# Mutating a nanobody against an Acetobacteraceae ABM domain protein

The target was an ABM domain-containing protein from Acetobacteraceae, possibly a single domain of it. The binding site spanned a helical surface, a loop and the neighbouring strands.

Target sequence: MAKSLYATLKALPGKRETLRDLLTKLAGDVRVEPGCERFMVYTLASDPDLFHVEETYRNDAAFKAHMATEHGKVFNQTITPLVEGGGSEVVFLDAVI

Starting nanobody: QVQLVESGGALVQPGGSLRLSCAASGFTVDYLYERWYRQAPGKEREWVATIITVNGVTAYEDSVKGRFTISRDDARNTVYLQMNSLKPEDTAVYYCAKQSAYGSPRSDGNSWGQGTQVTVSS

This is the structural model for those sequences.
Amino acid sequence: MAKSLYATLKALPGKRETLRDLLTKLAGDVRVEPGCERFMVYTLASDPDLFHVEETYRNDAAFKAHMATEHGKVFNQTITPLVEGGGSEVVFLDAVI
Amino acid sequence: QVQLVESGGALVQPGGSLRLSCAASGFTVDYLYERWYRQAPGKEREWVATIITVNGVTAYEDSVKGRFTISRDDARNTVYLQMNSLKPEDTAVYYCAKQSAYGSPRSDGNSWGQGTQVTVSS
């Protein structure tokens, strides 16, 4: 069963461009993971510092593999001084259609 | 349903140390993020520290860097906050928050505890 989620990252003042560039690079790395079906990065129209990332992985095993990647670890280490709370907030989703 | 219980808050002198604990009751759940927050009287709750469970990455609010250390014991499903060189401005109720890696889809993504009081008297 596909594993869907969105992640929210709020850039600290003056860190928006750096976070955007890091998320752009991360997207390239995640999209080549064998189990990644979707990885899309947005900002809120109302708040350009608030990044919204939509992700879908083929199954739970693919999501666990995604969580264990070196590129994910490097990203998470790099963004700690750039975002509120030192990381993303994640919400898991169930597809309706 | 998971319940979080913070403990270890106490009255200490400036320069002292405390270790806070946050234990989860119920079934063991894989967490993605575990965080400490604090709230001083009349102030908004503020973020203090984060540990990312899967890869051990930690982050700290600037005012506590070098003094506070977040860690976890996987076997006990417990997260700790070691607080050294405590200052009067560290006085607050400390809360832990844990976000599940596999969905508590009806929560705001976090479970919160009741808090533990830390008082640093000058």

Numbering runs sequentially along each chain, not by an antibody scheme. The helical part of the site included target M67, K73 and N76, while the loop from G85 to S88 led into a strand carrying E89, V90 and F92. All structures were predicted, and every verdict on binding came from scoring their interfaces, not from measurement. Each candidate was made from the working design, the best one up to that point.

## L32→S

Predicted binding was reduced by L32→S in CDR1. The leucine had rested against target M67 and V90. With serine, the nanobody could not be placed reliably, so the loss of hydrophobic packing was a plausible cause but only an inference.

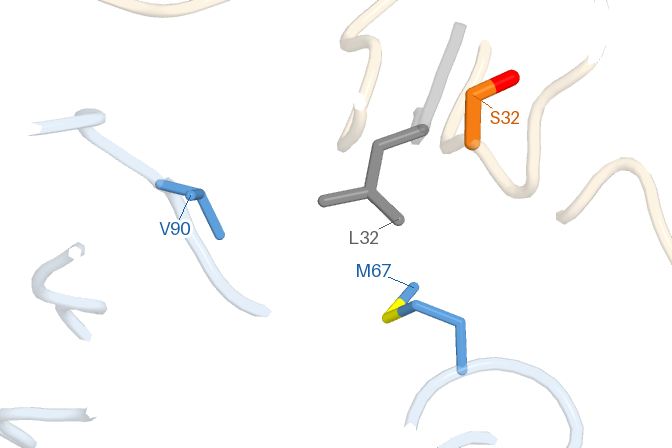
L32→S near target M67 and V90, with the old side chain gray, the new one orange and target residues blue. These views use one predicted model apiece and draw its polar contacts as dashes; the text goes by what most predictions agree on, which may be fewer bonds.

## Y33→A

The neighbouring mutation, Y33→A, was inferior by the score. Tyrosine had hydrogen-bonded to target S88, and the alanine candidate had no dependable binding pose. Either the hydroxyl or the ring could have mattered, since they were removed together.

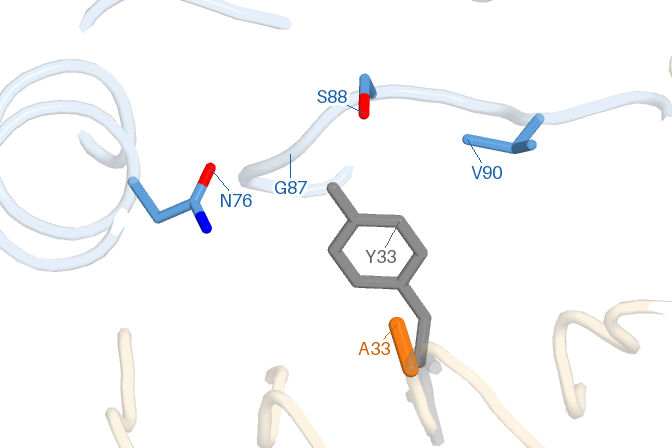
Y33→A with target N76, G87, S88 and V90.

## N55→Q

With N55→Q in CDR2, predicted binding was greatly improved. Asparagine had simply leaned on target K73. Glutamine kept that contact and added hydrogen bonds to target N76 and the M67 backbone, probably because its extra methylene brought the amide within reach. This became the working design.

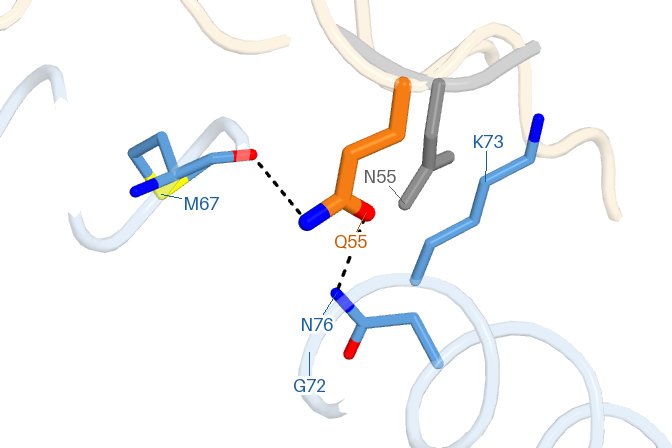
N55→Q among target M67, G72, K73 and N76.

## Q55→G

Q55→G was predicted to be severely damaging. Glycine only grazed target K73, and the amide's hydrogen bonds were gone. Binder V54 gained packing against target A68, which evidently did not make up the loss.

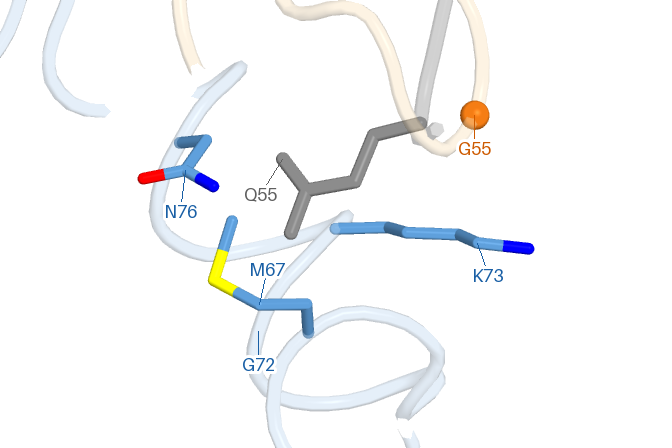
Q55→G with target M67, G72, K73 and N76.

## R35→E

The predicted effect of R35→E in CDR1 was strongly negative. Arginine had formed a salt bridge with target E89, and the mutant gave no trustworthy pose. Reversing the charge presumably turned that attraction into repulsion.

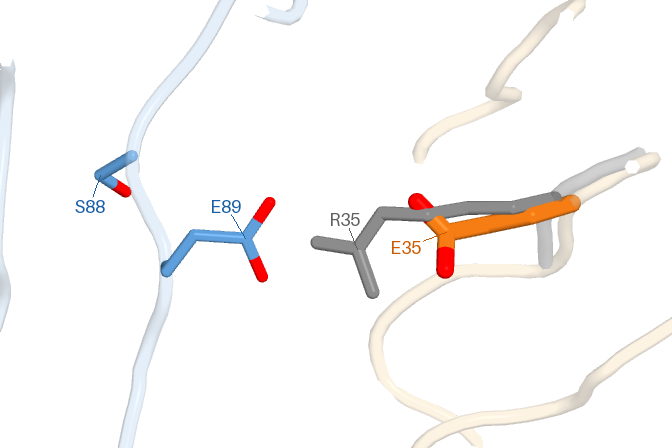
R35→E laid onto the earlier design's pose, beside target S88 and E89.

## T50→A

The candidate carrying T50→A in CDR2 was predicted to bind more weakly. In the working design threonine only brushed target G85, and alanine made no consistent contact. So faint an interaction did not readily explain the drop.

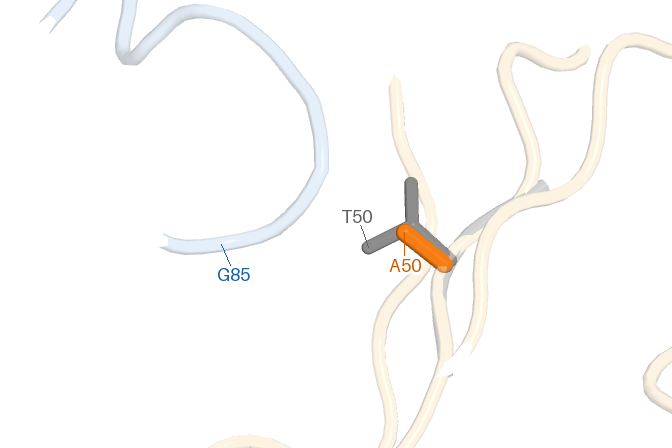
T50→A beside target G85.

## Q99→E

In CDR3, Q99→E reduced predicted binding. Glutamate preserved the hydrogen bond to the target V90 backbone and packed against E89 and V90, but it brought a negative charge close to E89. Binder R35 also lost its salt bridge to that residue, suggesting that the electrostatic cost outweighed the added packing.

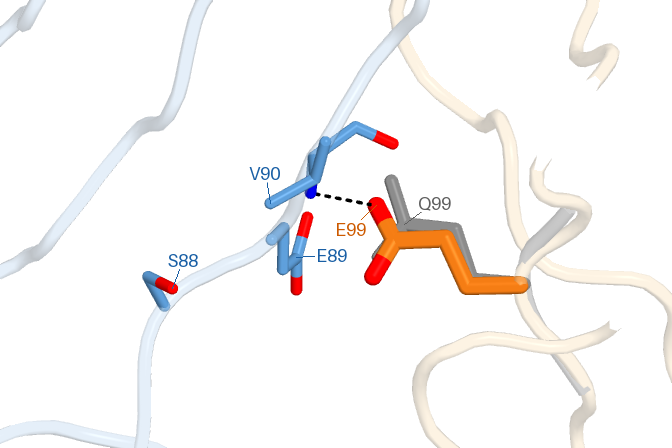
Q99→E near target S88, E89 and V90, with the old binder laid onto the new pose.

## Q99→M

Q99→M left predicted binding essentially unchanged. Methionine gave up the hydrogen bond to the target V90 backbone and lay against target F92 instead, apparently an even trade of polar for hydrophobic contact. The working design kept glutamine.

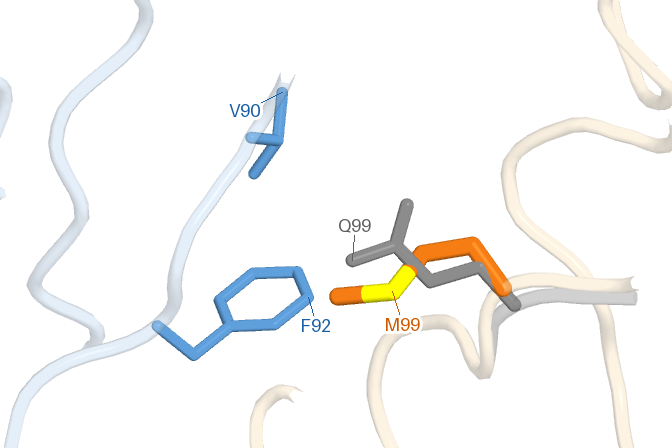
Q99→M with target V90 and F92.

## A101→I

With A101→I in CDR3, the nanobody was predicted to bind much more tightly. The backbone hydrogen bond to target K3 persisted, while the larger side chain reached target F63, K64, M67 and F92. Isoleucine probably covered a largely hydrophobic patch that alanine had left open.

Elsewhere, binder D30 gained packing against target K64, binder Y102 hydrogen-bonded to the same lysine, and binder Y33 bonded to the target S88 backbone. Framework W47 lost contact with target G86. The working design now carried N55→Q + A101→I.

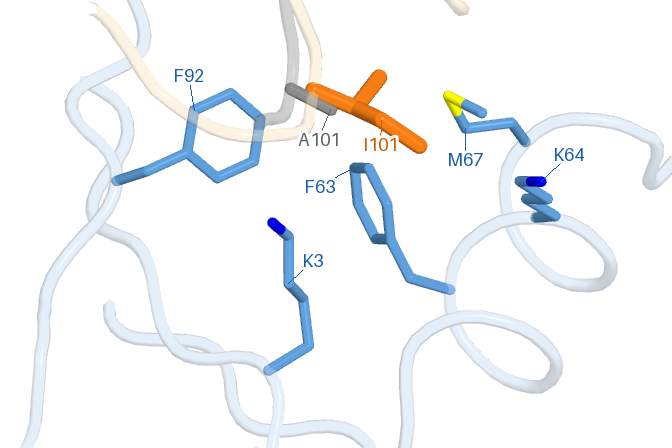
A101→I among target K3, F63, K64, M67 and F92.

## Q55→V

By the score, Q55→V was far inferior. Valine still packed against target K73, but its side chain could not hydrogen-bond to N76 or the M67 backbone. Binder W47 regained target G86, and binder D30 lost its packing on target K64. Nonpolar contact alone seemed insufficient at this position.

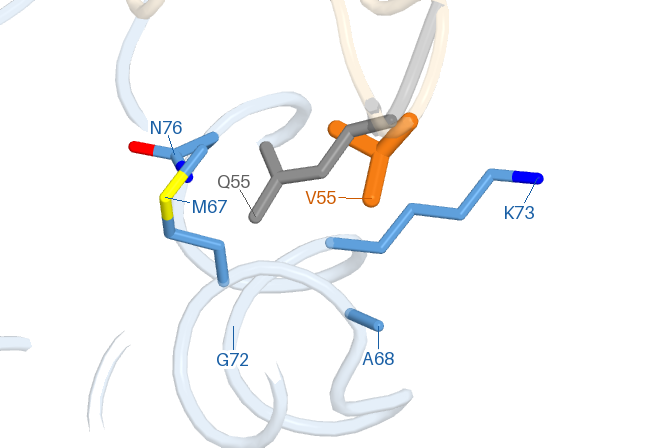
Q55→V with target M67, A68, G72, K73 and N76.

## G103→S

G103→S in CDR3 was predicted to be tolerated, with no real gain. Glycine and serine alike only skimmed target F92, as might be expected at the rim of an interface. The mutation was not carried forward.

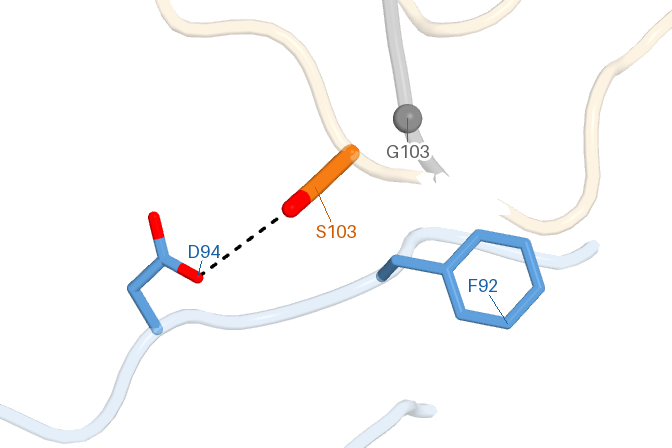
G103→S near target F92 and D94.

## L32→D

Predicted binding was sharply reduced by L32→D. Leucine by now sat against target M67, V90 and F92, whereas aspartate held no stable contact, probably because a carboxylate is costly to bury among nonpolar groups.

Binder Y31 picked up target F63 and M67, and W47 regained target G86. However, binder Y33 lost its bond to the target S88 backbone, and binder I101 and Y102 lost their contacts with target K64.

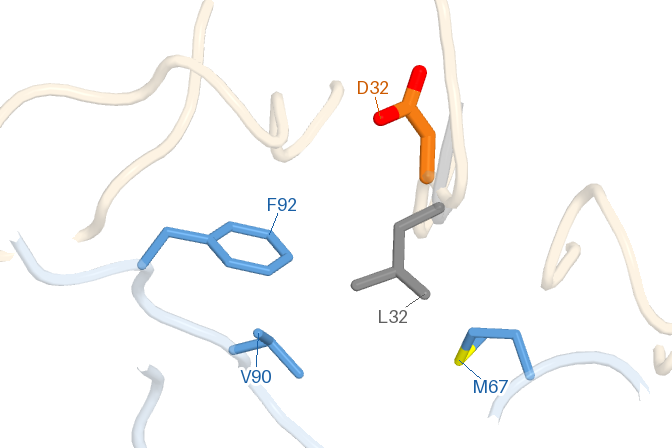
L32→D with target M67, V90 and F92.

## L32→Q

L32→Q also had a strongly negative predicted effect. Glutamine packed against target F63 and M67 but left V90 and F92. Despite added packing from binder W47 and Q99, other contacts with target K64 and the S88 backbone were lost. Serine, aspartate and glutamine had all fared worse than leucine, pointing to polarity, and not just charge, as the problem.

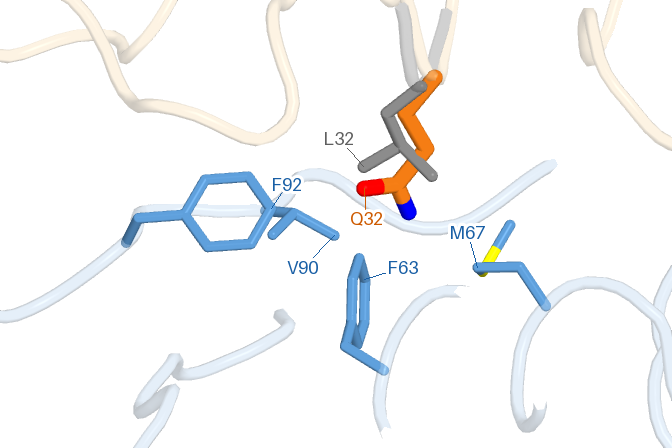
L32→Q beside target F63, M67, V90 and F92.

## R35→H

The R35→H candidate was predicted to bind far more weakly. Arginine had paired with target E89 and hydrogen-bonded to the S88 backbone; with histidine, the nanobody's placement was uncertain. Being shorter and mostly neutral, histidine probably supplied neither the reach nor the charge.

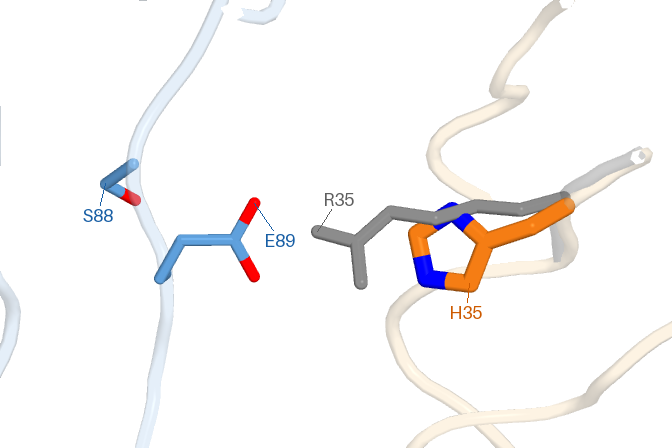
R35→H laid onto the earlier design's pose, near target S88 and E89.

## S100→I

S100→I in CDR3 was predicted to be highly damaging. Both residues made only glancing contact with target F92, which did not explain the result. Binder D30, I101 and Y102 each lost an interaction with target K64, so the bulky, branched side chain may have acted indirectly by shifting the loop.

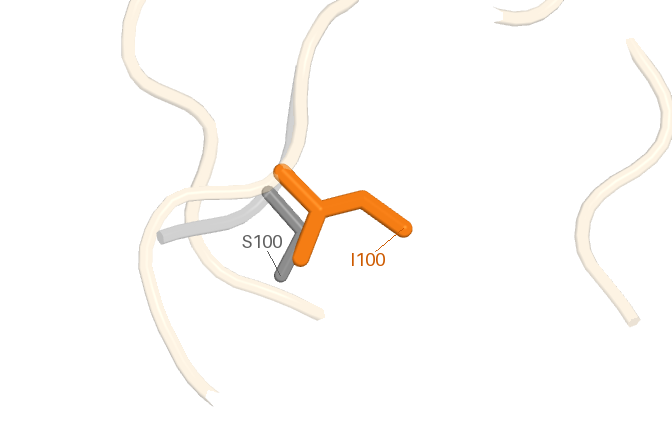
S100→I, with no target residue close enough to be drawn.

## Q55→R

Q55→R greatly reduced predicted binding. Arginine retained glutamine's hydrogen bonds, added another to the target H66 backbone, and packed against M67, G72, K73 and N76. Farther away, binder D30 lost its packing on target K64, and binder Y33 its bond to the target S88 backbone.

The richer local contacts did not account for the decline. Extra bulk, or a positive charge beside target K73, may have been responsible.

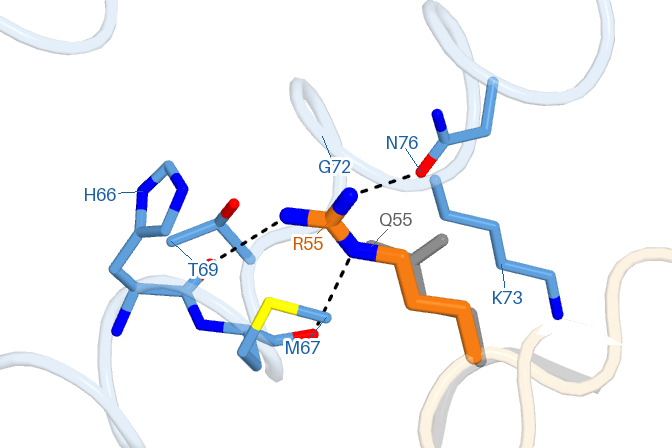
Q55→R among target H66, M67, G72, K73 and N76.

## A59→L

A59→L in CDR2 was markedly inferior by the score. Alanine had fitted against target T80 and G86, while leucine only grazed those residues, N76 and Q77. Binder W47 and Q55 gained some packing, but V57 lost its contact with target N76, and binder D30 and Y33 also lost interactions. The space was probably too tight for leucine.

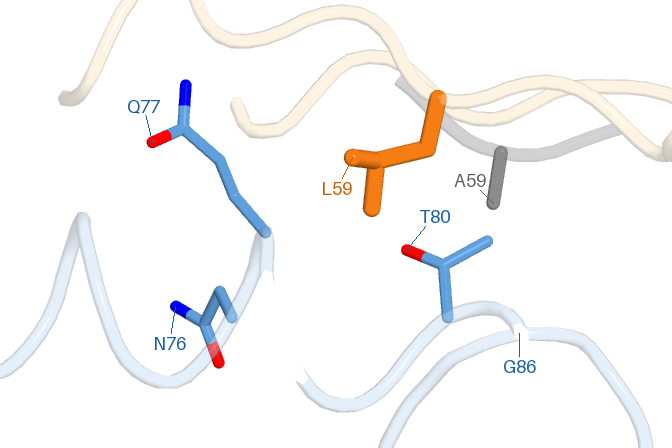
A59→L with target N76, Q77, T80 and G86.

## D30→E

Predicted binding was about the same after D30→E in CDR1. Glutamate kept the salt bridge to target K64 without aspartate's packing, suggesting that charge mattered more here than length. The working design retained aspartate.

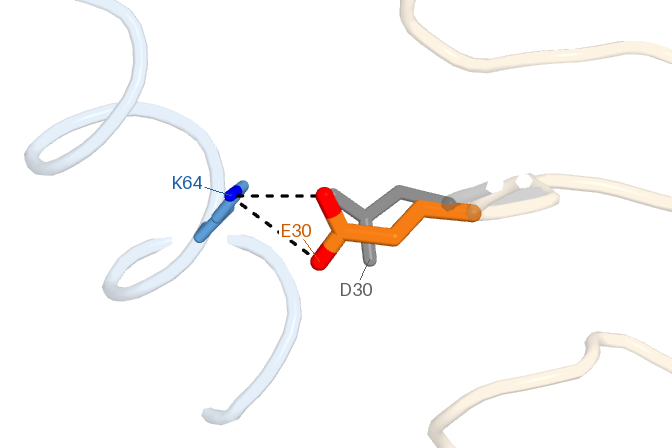
D30→E beside target K64.

## The final design: N55→Q + A101→I

The best design overall carried N55→Q + A101→I. It was predicted to bind much more tightly than the starting nanobody, and its interface was modelled with confidence.

Final sequence: QVQLVESGGALVQPGGSLRLSCAASGFTVDYLYERWYRQAPGKEREWVATIITVQGVTAYEDSVKGRFTISRDDARNTVYLQMNSLKPEDTAVYYCAKQSIYGSPRSDGNSWGQGTQVTVSS

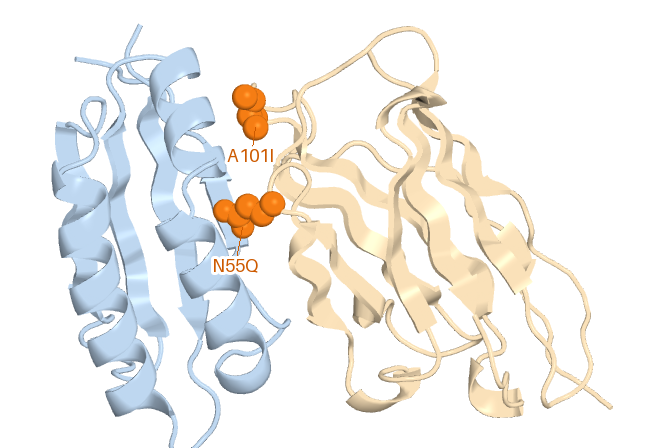
The whole final complex, with the target pale blue, the binder pale orange and the side chains that differ from the start as orange spheres.

## What this target wants from a binder

The predictions favored hydrophobic side chains at binder positions 32 and 101, where leucine and isoleucine together covered target F63, M67, V90 and F92. Around that patch, they favored well-matched polar partners: glutamine at 55 for target N76 and the M67 backbone, tyrosine at 33 for target S88, and arginine at 35 for target E89.

Alanine was preferred to leucine at binder position 59, and threonine to alanine at 50, the latter for no clear reason. There was more freedom at 30 (either acidic residue), 99 (glutamine or methionine) and 103 (glycine or serine).

The predictions argued against polar residues at binder position 32, negative charge near target E89, added bulk at binder 59 or 100, and replacing the glutamine at 55, even with a residue that touched more of the target.